# Varying an antibody against an FHA domain

The antibody studied here covers a loop-rich surface of an FHA domain-containing protein from Pseudomonadota. The loops carry several aspartates, mixed with histidines, basic residues and a proline, and neighbouring strands complete the site.

Target sequence: MAILAQLVDDVVVSKFDLKPGQLTIGRHPDNDVMIDDISVSGHHAVIEVVSSKYLDGALEFFIVDKGSKNGTFINEQSVNERERLVDGDVVRLAWNKFKLIDDGGNQLASTAHVLQ

The binder is an Fv, a pair of heavy and light variable domains.

Starting design: VH: QVQLVQSGAEVKKPGASVKVSCKASGYTSTYSTDNWVRQAPGQGLEWMGWINPDYGKADYAQKVQGRVTMTADTSTSTAYMDLRSLRSDDTAVYYCARTDYNDDTYLMDVWGQGTTVTVSS VL: DIVMTQTPLSLSVTPGQPASISCKSSQSLYAKSGYTYLYWYLQKPGQPPQLLIYEVSKRFSGVPDRFSGSGSGTDFTLKISRVEAEDVGIYYCMQTQNKKRTFGQGTKVEIK

The predicted pose of the binder on its target:
Amino acid sequence: MAILAQLVDDVVVSKFDLKPGQLTIGRHPDNDVMIDDISVSGHHAVIEVVSSKYLDGALEFFIVDKGSKNGTFINEQSVNERERLVDGDVVRLAWNKFKLIDDGGNQLASTAHVLQ
Amino acid sequence: QVQLVQSGAEVKKPGASVKVSCKASGYTSTYSTDNWVRQAPGQGLEWMGWINPDYGKADYAQKVQGRVTMTADTSTSTAYMDLRSLRSDDTAVYYCARTDYNDDTYLMDVWGQGTTVTVSS
Amino acid sequence: DIVMTQTPLSLSVTPGQPASISCKSSQSLYAKSGYTYLYWYLQKPGQPPQLLIYEVSKRFSGVPDRFSGSGSGTDFTLKISRVEAEDVGIYYCMQTQNKKRTFGQGTKVEIK
């Protein structure tokens, strides 16, 4: 199970489920995640969620900046176009922070322990 | 300069289904949605739902939920609206319309020519 | 769901005279960012709808300055300062504030 957790002052204020496909993020209400903040571009970024071909049930995540005016960042490093996200990464769209939480990798690791 | 060209008129009986196509030409956007809007004779505009052609993600108006499927084929730049279990009150002109998000203006400004679907015994 | 109610449903206007169309939403179209996604469309006879106004008051490219939009909250107005023969058709307001597109019933404008 994977979520994108919205942070305000390091406190989770909203959670968004990450399912295979895409999650659109931006100021415009047509986005899956609407950020009602003028500093955020109307269509700011997309999180792509892809089923892993290496581990059944595991997900891979990518963030795509859609030409945002104030930028998209992973752990404070600028995203050019498309970058991989991993569990625990902090994503910032303009001044709005989110954290990727993916317990699916932990769940698969726990399953592997049981089978051993 | 996106242009939307729709498939031709259809005549159907109640209980049948219809699939309308909407082919886009001209690429101007990294994110857009294709909306489907219908207009019964002498009536106003009714939004049916939308699809993101790049992601295949669709959402439907409550009135048609369960009877409609919207799909896209990115290799041909074509969106489809499939309406099933047709009734006489589904008789309408069906439009596709694109919302473009590239310039931060969020405009549904490009419309297809419309497809007349007639449902009659 | 947000219901959009237009008044009047029909207008008959002498050429060169002004016209005013009201659109009222069932709930406020407020956003903290200040963006109100309220649109006006004109459907000329036998044509698909064409965009006139976006964000309450902004004219789409090529729309003459005799068209103006105004309003806030739940109450919005389209004004045509001098109606011309080419302005005949059905005018619709539309909102996208909650992802869904809802149109008003339409206002038919005719020349008398």

Binder residues carry the prefix H: or L: for their chain, while target residues have none, so H28 is a target histidine. Numbering runs sequentially along each chain and follows no antibody scheme. All structures and binding changes come from computation, with nothing measured at the bench. Each variant is built on, and compared with, the best design so far, called the reference.

## 1. L:R101→H

Introducing L:R101→H sharply lowers the predicted affinity. In the reference, this CDR-L3 arginine forms a salt bridge with D30. Histidine is shorter and mostly uncharged, so it probably cannot replace that pairing. The variant cannot be placed reliably on the target, which leaves its contacts unknown, and the arginine stays.

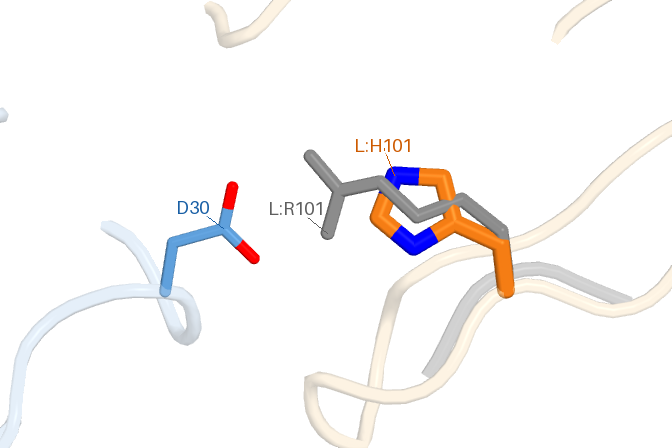
L:R101→H beside D30, overlaid on the reference pose, with the old side chain gray, the new one orange and target residues blue. In every panel, a dashed line is a polar contact in that particular model; the text counts only contacts that most of the models share.

## 2. L:T96→I

Following L:T96→I, predicted binding is enhanced. The CDR-L3 threonine only grazes H28, P29 and D30, whereas isoleucine rests against H28 and P29. A nonpolar side chain plausibly suits these rings better than a hydroxyl does. Nearby, L:K99 gains a backbone hydrogen bond with P29 and contact with D32, although H:Y106 loses its hold on R27 and G42. This variant becomes the reference.

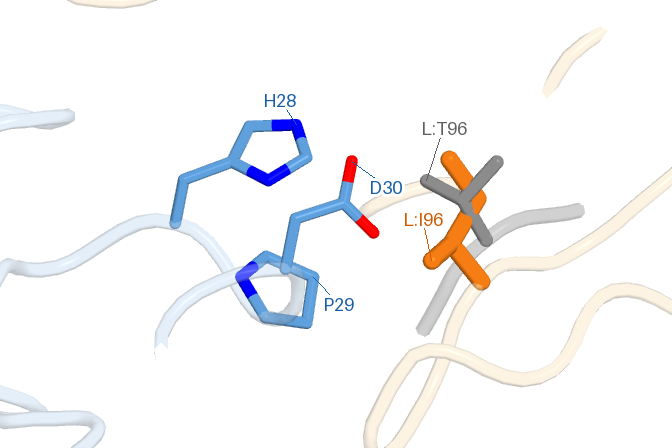
L:T96→I with target residues H28, P29 and D30.

## 3. H:Y55→R

The computed classification for H:Y55→R is strongly affinity-reducing. This CDR-H2 tyrosine lies across the strand residues Q22, T24 and V46. A flexible, charged arginine may be a poor substitute for a ring on that uncharged patch, though no dependable pose is available to check. The reference is unchanged.

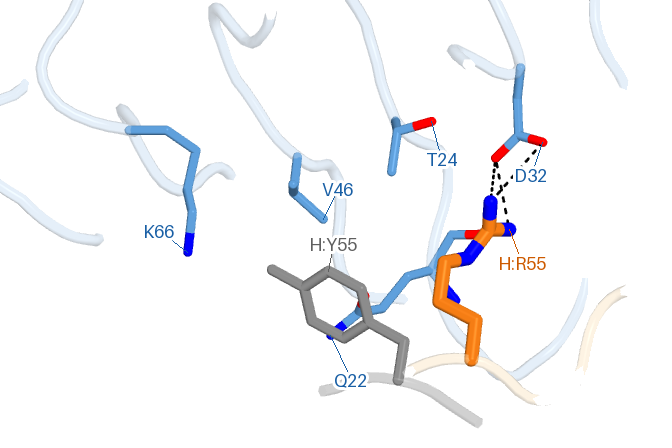
H:Y55→R with target residues Q22, T24, D32, V46 and K66.

## 4. L:I96→V

The L:I96→V variant is expected to bind about as well as the reference. Valine, one carbon smaller, still meets P29 but no longer leans on H28. Since valine is close to threonine in size, nonpolar character beside P29 seems to matter more than reach. Isoleucine is retained.

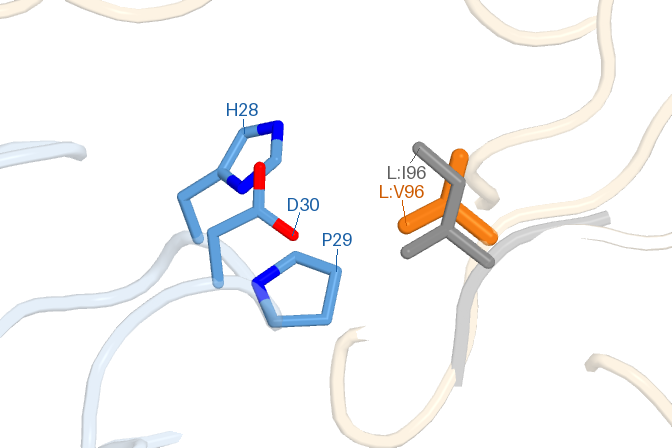
L:I96→V with target residues H28, P29 and D30.

## 5. H:K57→A

The prediction is that H:K57→A leaves binding essentially unchanged. The CDR-H2 lysine forms a hydrogen bond to the Q22 backbone and a salt bridge with D32, while alanine makes no lasting contact. Those polar bonds may only just repay the cost of displacing water. With nothing gained, the lysine stays.

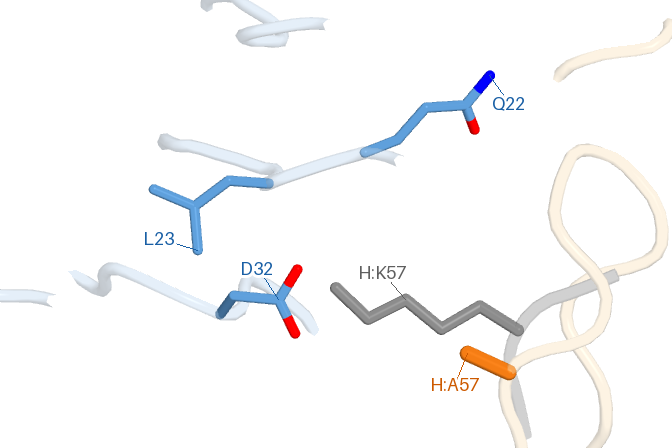
H:K57→A with target residues Q22, L23 and D32.

## 6. H:Y31→K

Variant H:Y31→K is modelled as affinity-enhancing. The CDR-H1 tyrosine sits against H43 and K66, whereas lysine merely brushes K66, which shares its charge. Elsewhere, H:K57 settles against Q22 and H:Y106 against G42, while H:Y101 loses its hydrogen bond to D30. The local contacts do not explain the gain, which may reflect a shift in the overall fit. The change is carried forward.

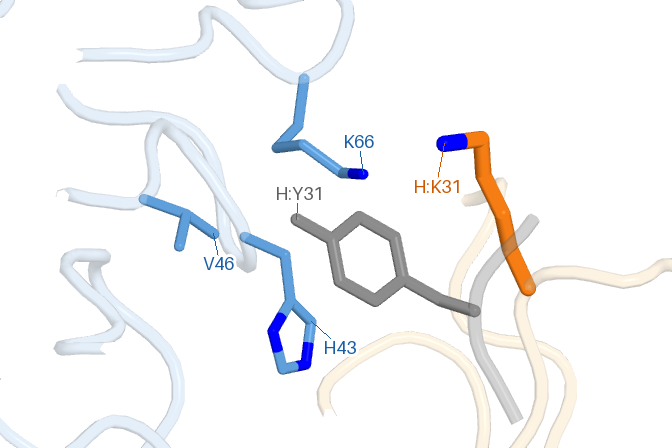
H:Y31→K with target residues H43, V46 and K66.

## 7. H:Y55→N

Introducing H:Y55→N greatly lowers the computed affinity. Tyrosine covers Q22, T24, V46 and K66, but the small, polar asparagine only skims Q22 and T24. CDR-H3 also rearranges, gaining hydrogen bonds from its backbone to R27 and H28 while H:D104 loses its bonds to R27 and G42. Removing the ring thus appears to disturb more than its own patch. Tyrosine is kept.

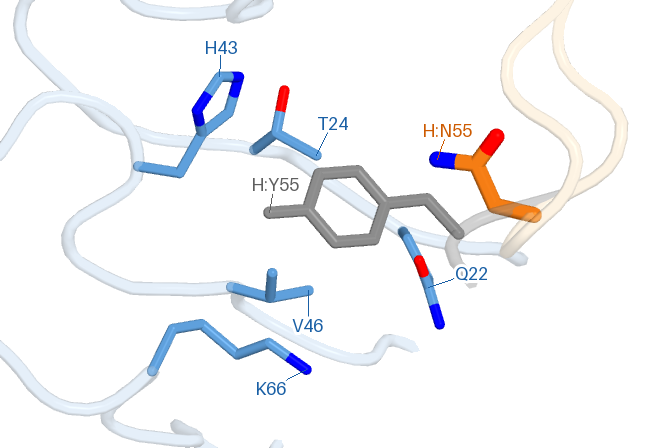
H:Y55→N with target residues Q22, T24, H43, V46 and K66.

## 8. H:D54→E

Following H:D54→E, modelled binding is stronger. Both acids form a salt bridge from CDR-H2 to K66. The extra methylene of glutamate may let that pair form with less strain, though the contacts alone do not settle the reason. Next door, H:Y55 gains contact with H43 as H:Y106 gives it up. This variant is the new reference.

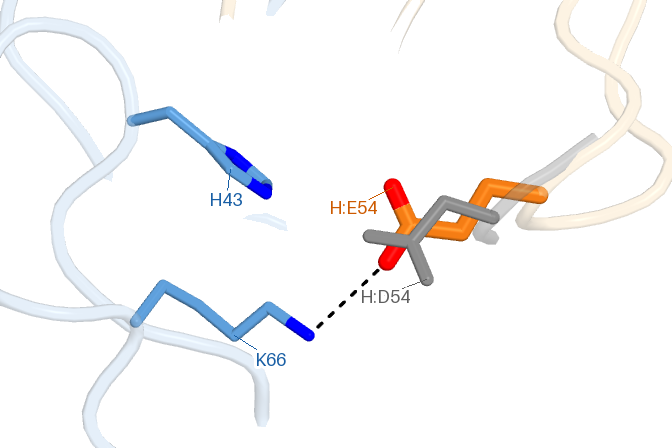
H:D54→E with target residues H43 and K66.

## 9. H:Y55→M

The predicted classification for H:Y55→M is affinity-reducing. Methionine maintains contact with T24, H43 and V46 and reaches K66, but lacks the tyrosine's contact with Q22 and its hydrogen bond to H43. H:Y106 also loses a hydrogen bond to the H43 backbone. Nonpolar bulk apparently supplies only part of what tyrosine offers, and the change is dropped.

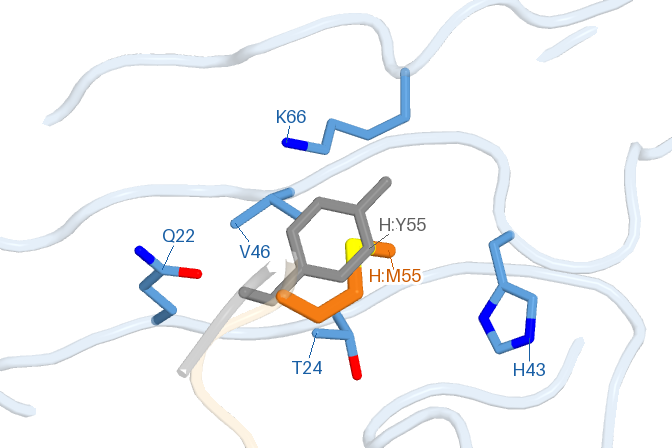
H:Y55→M with Q22, T24, H43, V46 and K66, the reference overlaid on the variant's pose.

## 10. H:D104→Q

The H:D104→Q variant is expected to bind about as tightly as the reference. The CDR-H3 aspartate pairs with R27 and hydrogen-bonds to the G42 backbone. Glutamine gives up the salt bridge, but bonds to the backbone of both G42 and H43 and lies against H43. These new contacts may offset the lost charge pair. Aspartate remains.

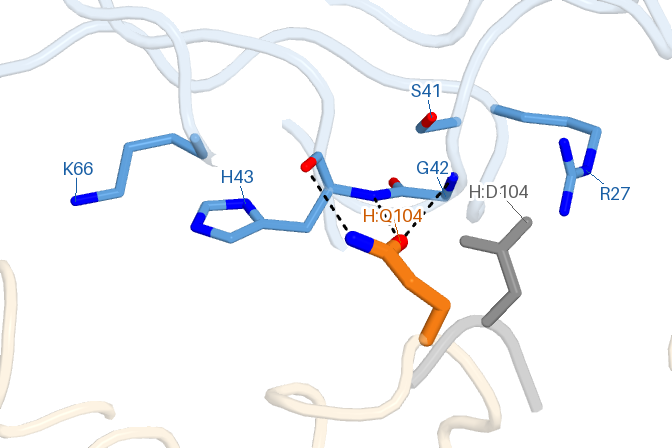
H:D104→Q with target residues R27, S41, G42, H43 and K66.

## 11. L:K99→V

The prediction is that L:K99→V weakens binding. Valine preserves the backbone hydrogen bond with P29 and the contact with D30, but loses the lysine's packing and salt bridge with D32. Length and positive charge therefore seem useful here, even though the bridge from H:K57 to the same aspartate appears dispensable in variant 5. L:K99 stays.

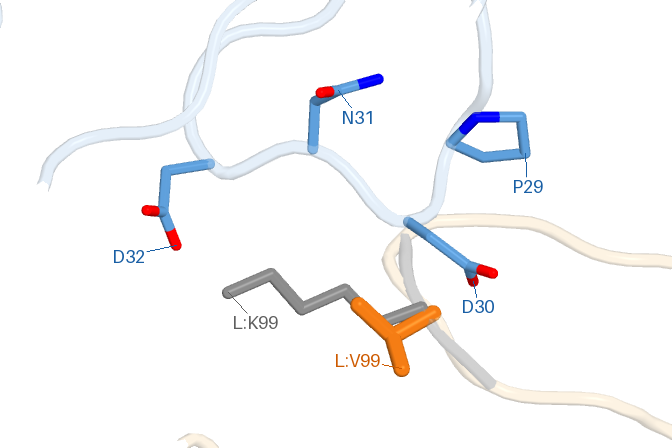
L:K99→V with target residues P29, D30, N31 and D32.

## 12. H:Y106→F

Variant H:Y106→F is modelled as affinity-preserving. Without its hydroxyl, this CDR-H3 residue no longer hydrogen-bonds to the backbone of G42 and H43. The ring still rests on H28 and G42 and now meets H43, suggesting that packing is its main contribution. The reference keeps tyrosine.

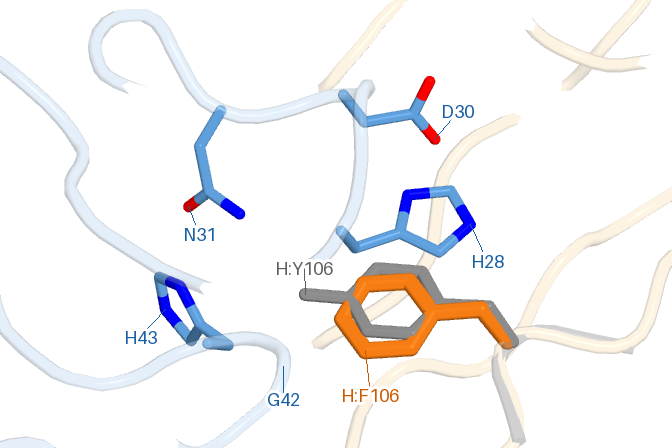
H:Y106→F with target residues H28, D30, N31, G42 and H43.

## 13. L:K99→H

Introducing L:K99→H lowers the predicted affinity by a wide margin. Like valine, histidine holds on to P29 and D30 but loses D32, again pointing to the value of a long, positive side chain. In addition, H:Y55 loses its packing and hydrogen bond with H43, which may explain the steeper fall. The change is not kept.

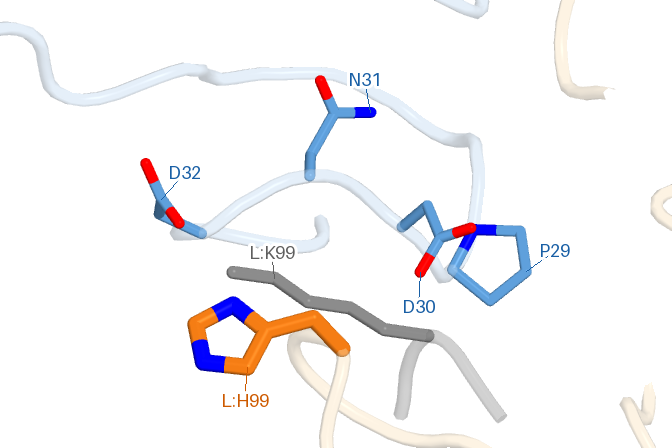
L:K99→H with target residues P29, D30, N31 and D32.

## 14. L:A31→L

Following L:A31→L, computed binding is enhanced. The CDR-L1 alanine hardly reaches D36, while leucine fits against both D36 and M34. The larger side chain probably buries nonpolar surface on the methionine, and the other contacts are undisturbed. This variant becomes the reference.

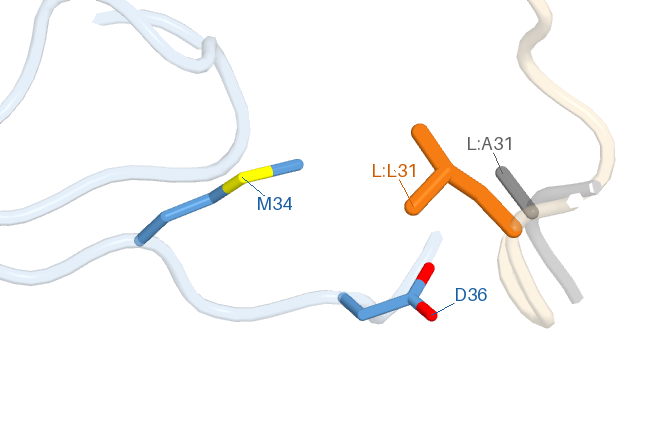
L:A31→L with target residues M34 and D36.

## 15. H:Y55→N

On a reference that now includes H:E54 and L:L31, the predicted classification for H:Y55→N is affinity-reducing. Asparagine touches Q22 but gives up T24, V46 and H43, including the hydrogen bond. The penalty is milder than in variant 7, so its size seems to depend on the surrounding sequence. Tyrosine stays.

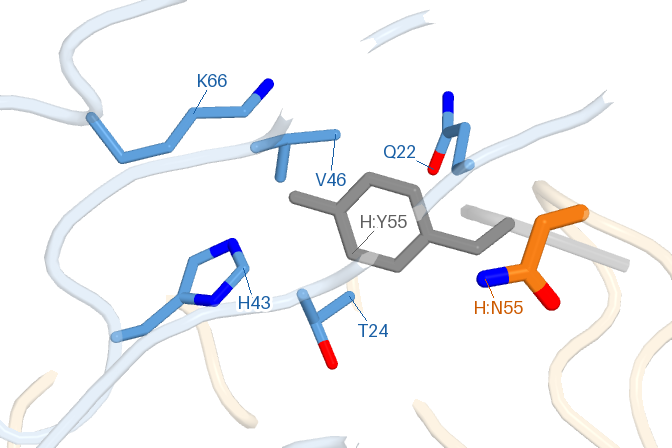
H:Y55→N among target residues Q22, T24, H43, V46 and K66.

## The resulting design

The best design of the series combines L:T96→I, H:Y31→K, H:D54→E and L:A31→L. It is predicted to bind far better than the start, and its interface is modelled with confidence.

Final design: VH: QVQLVQSGAEVKKPGASVKVSCKASGYTSTKSTDNWVRQAPGQGLEWMGWINPEYGKADYAQKVQGRVTMTADTSTSTAYMDLRSLRSDDTAVYYCARTDYNDDTYLMDVWGQGTTVTVSS VL: DIVMTQTPLSLSVTPGQPASISCKSSQSLYLKSGYTYLYWYLQKPGQPPQLLIYEVSKRFSGVPDRFSGSGSGTDFTLKISRVEAEDVGIYYCMQIQNKKRTFGQGTKVEIK

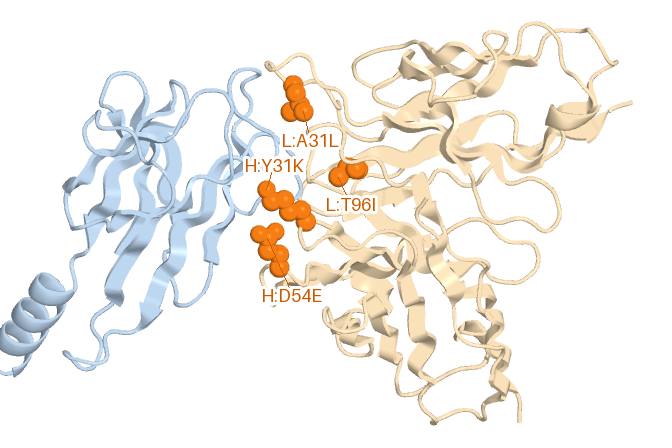
The whole final complex, with the target pale blue, the binder pale orange and side chains that differ from the start as orange spheres.

## What this target wants from a binder

The predictions favor long, positive side chains facing the acidic loop, with L:R101 at D30 and L:K99 at D32. They also favor tyrosine at H:55, spanning Q22, T24, H43 and V46. Every replacement tried at these positions fares worse, so avoid histidine at L:101, valine or histidine at L:99, and arginine, asparagine or methionine at H:55.

Around these anchors, the predictions favor nonpolar side chains that close gaps: isoleucine or valine at L:96 against P29, and leucine at L:31 against M34. Glutamate is preferred to aspartate at H:54, opposite K66, and lysine to tyrosine at H:31, though the reasons are less clear.

There is more freedom at H:57, H:104 and H:106, which individually accept alanine, glutamine and phenylalanine, respectively, with little predicted effect. A salt bridge or hydrogen bond seen in a model is therefore not always needed. On this surface, the contacts to protect first are the CDR-L3 charge pairs and those of the CDR-H2 tyrosine.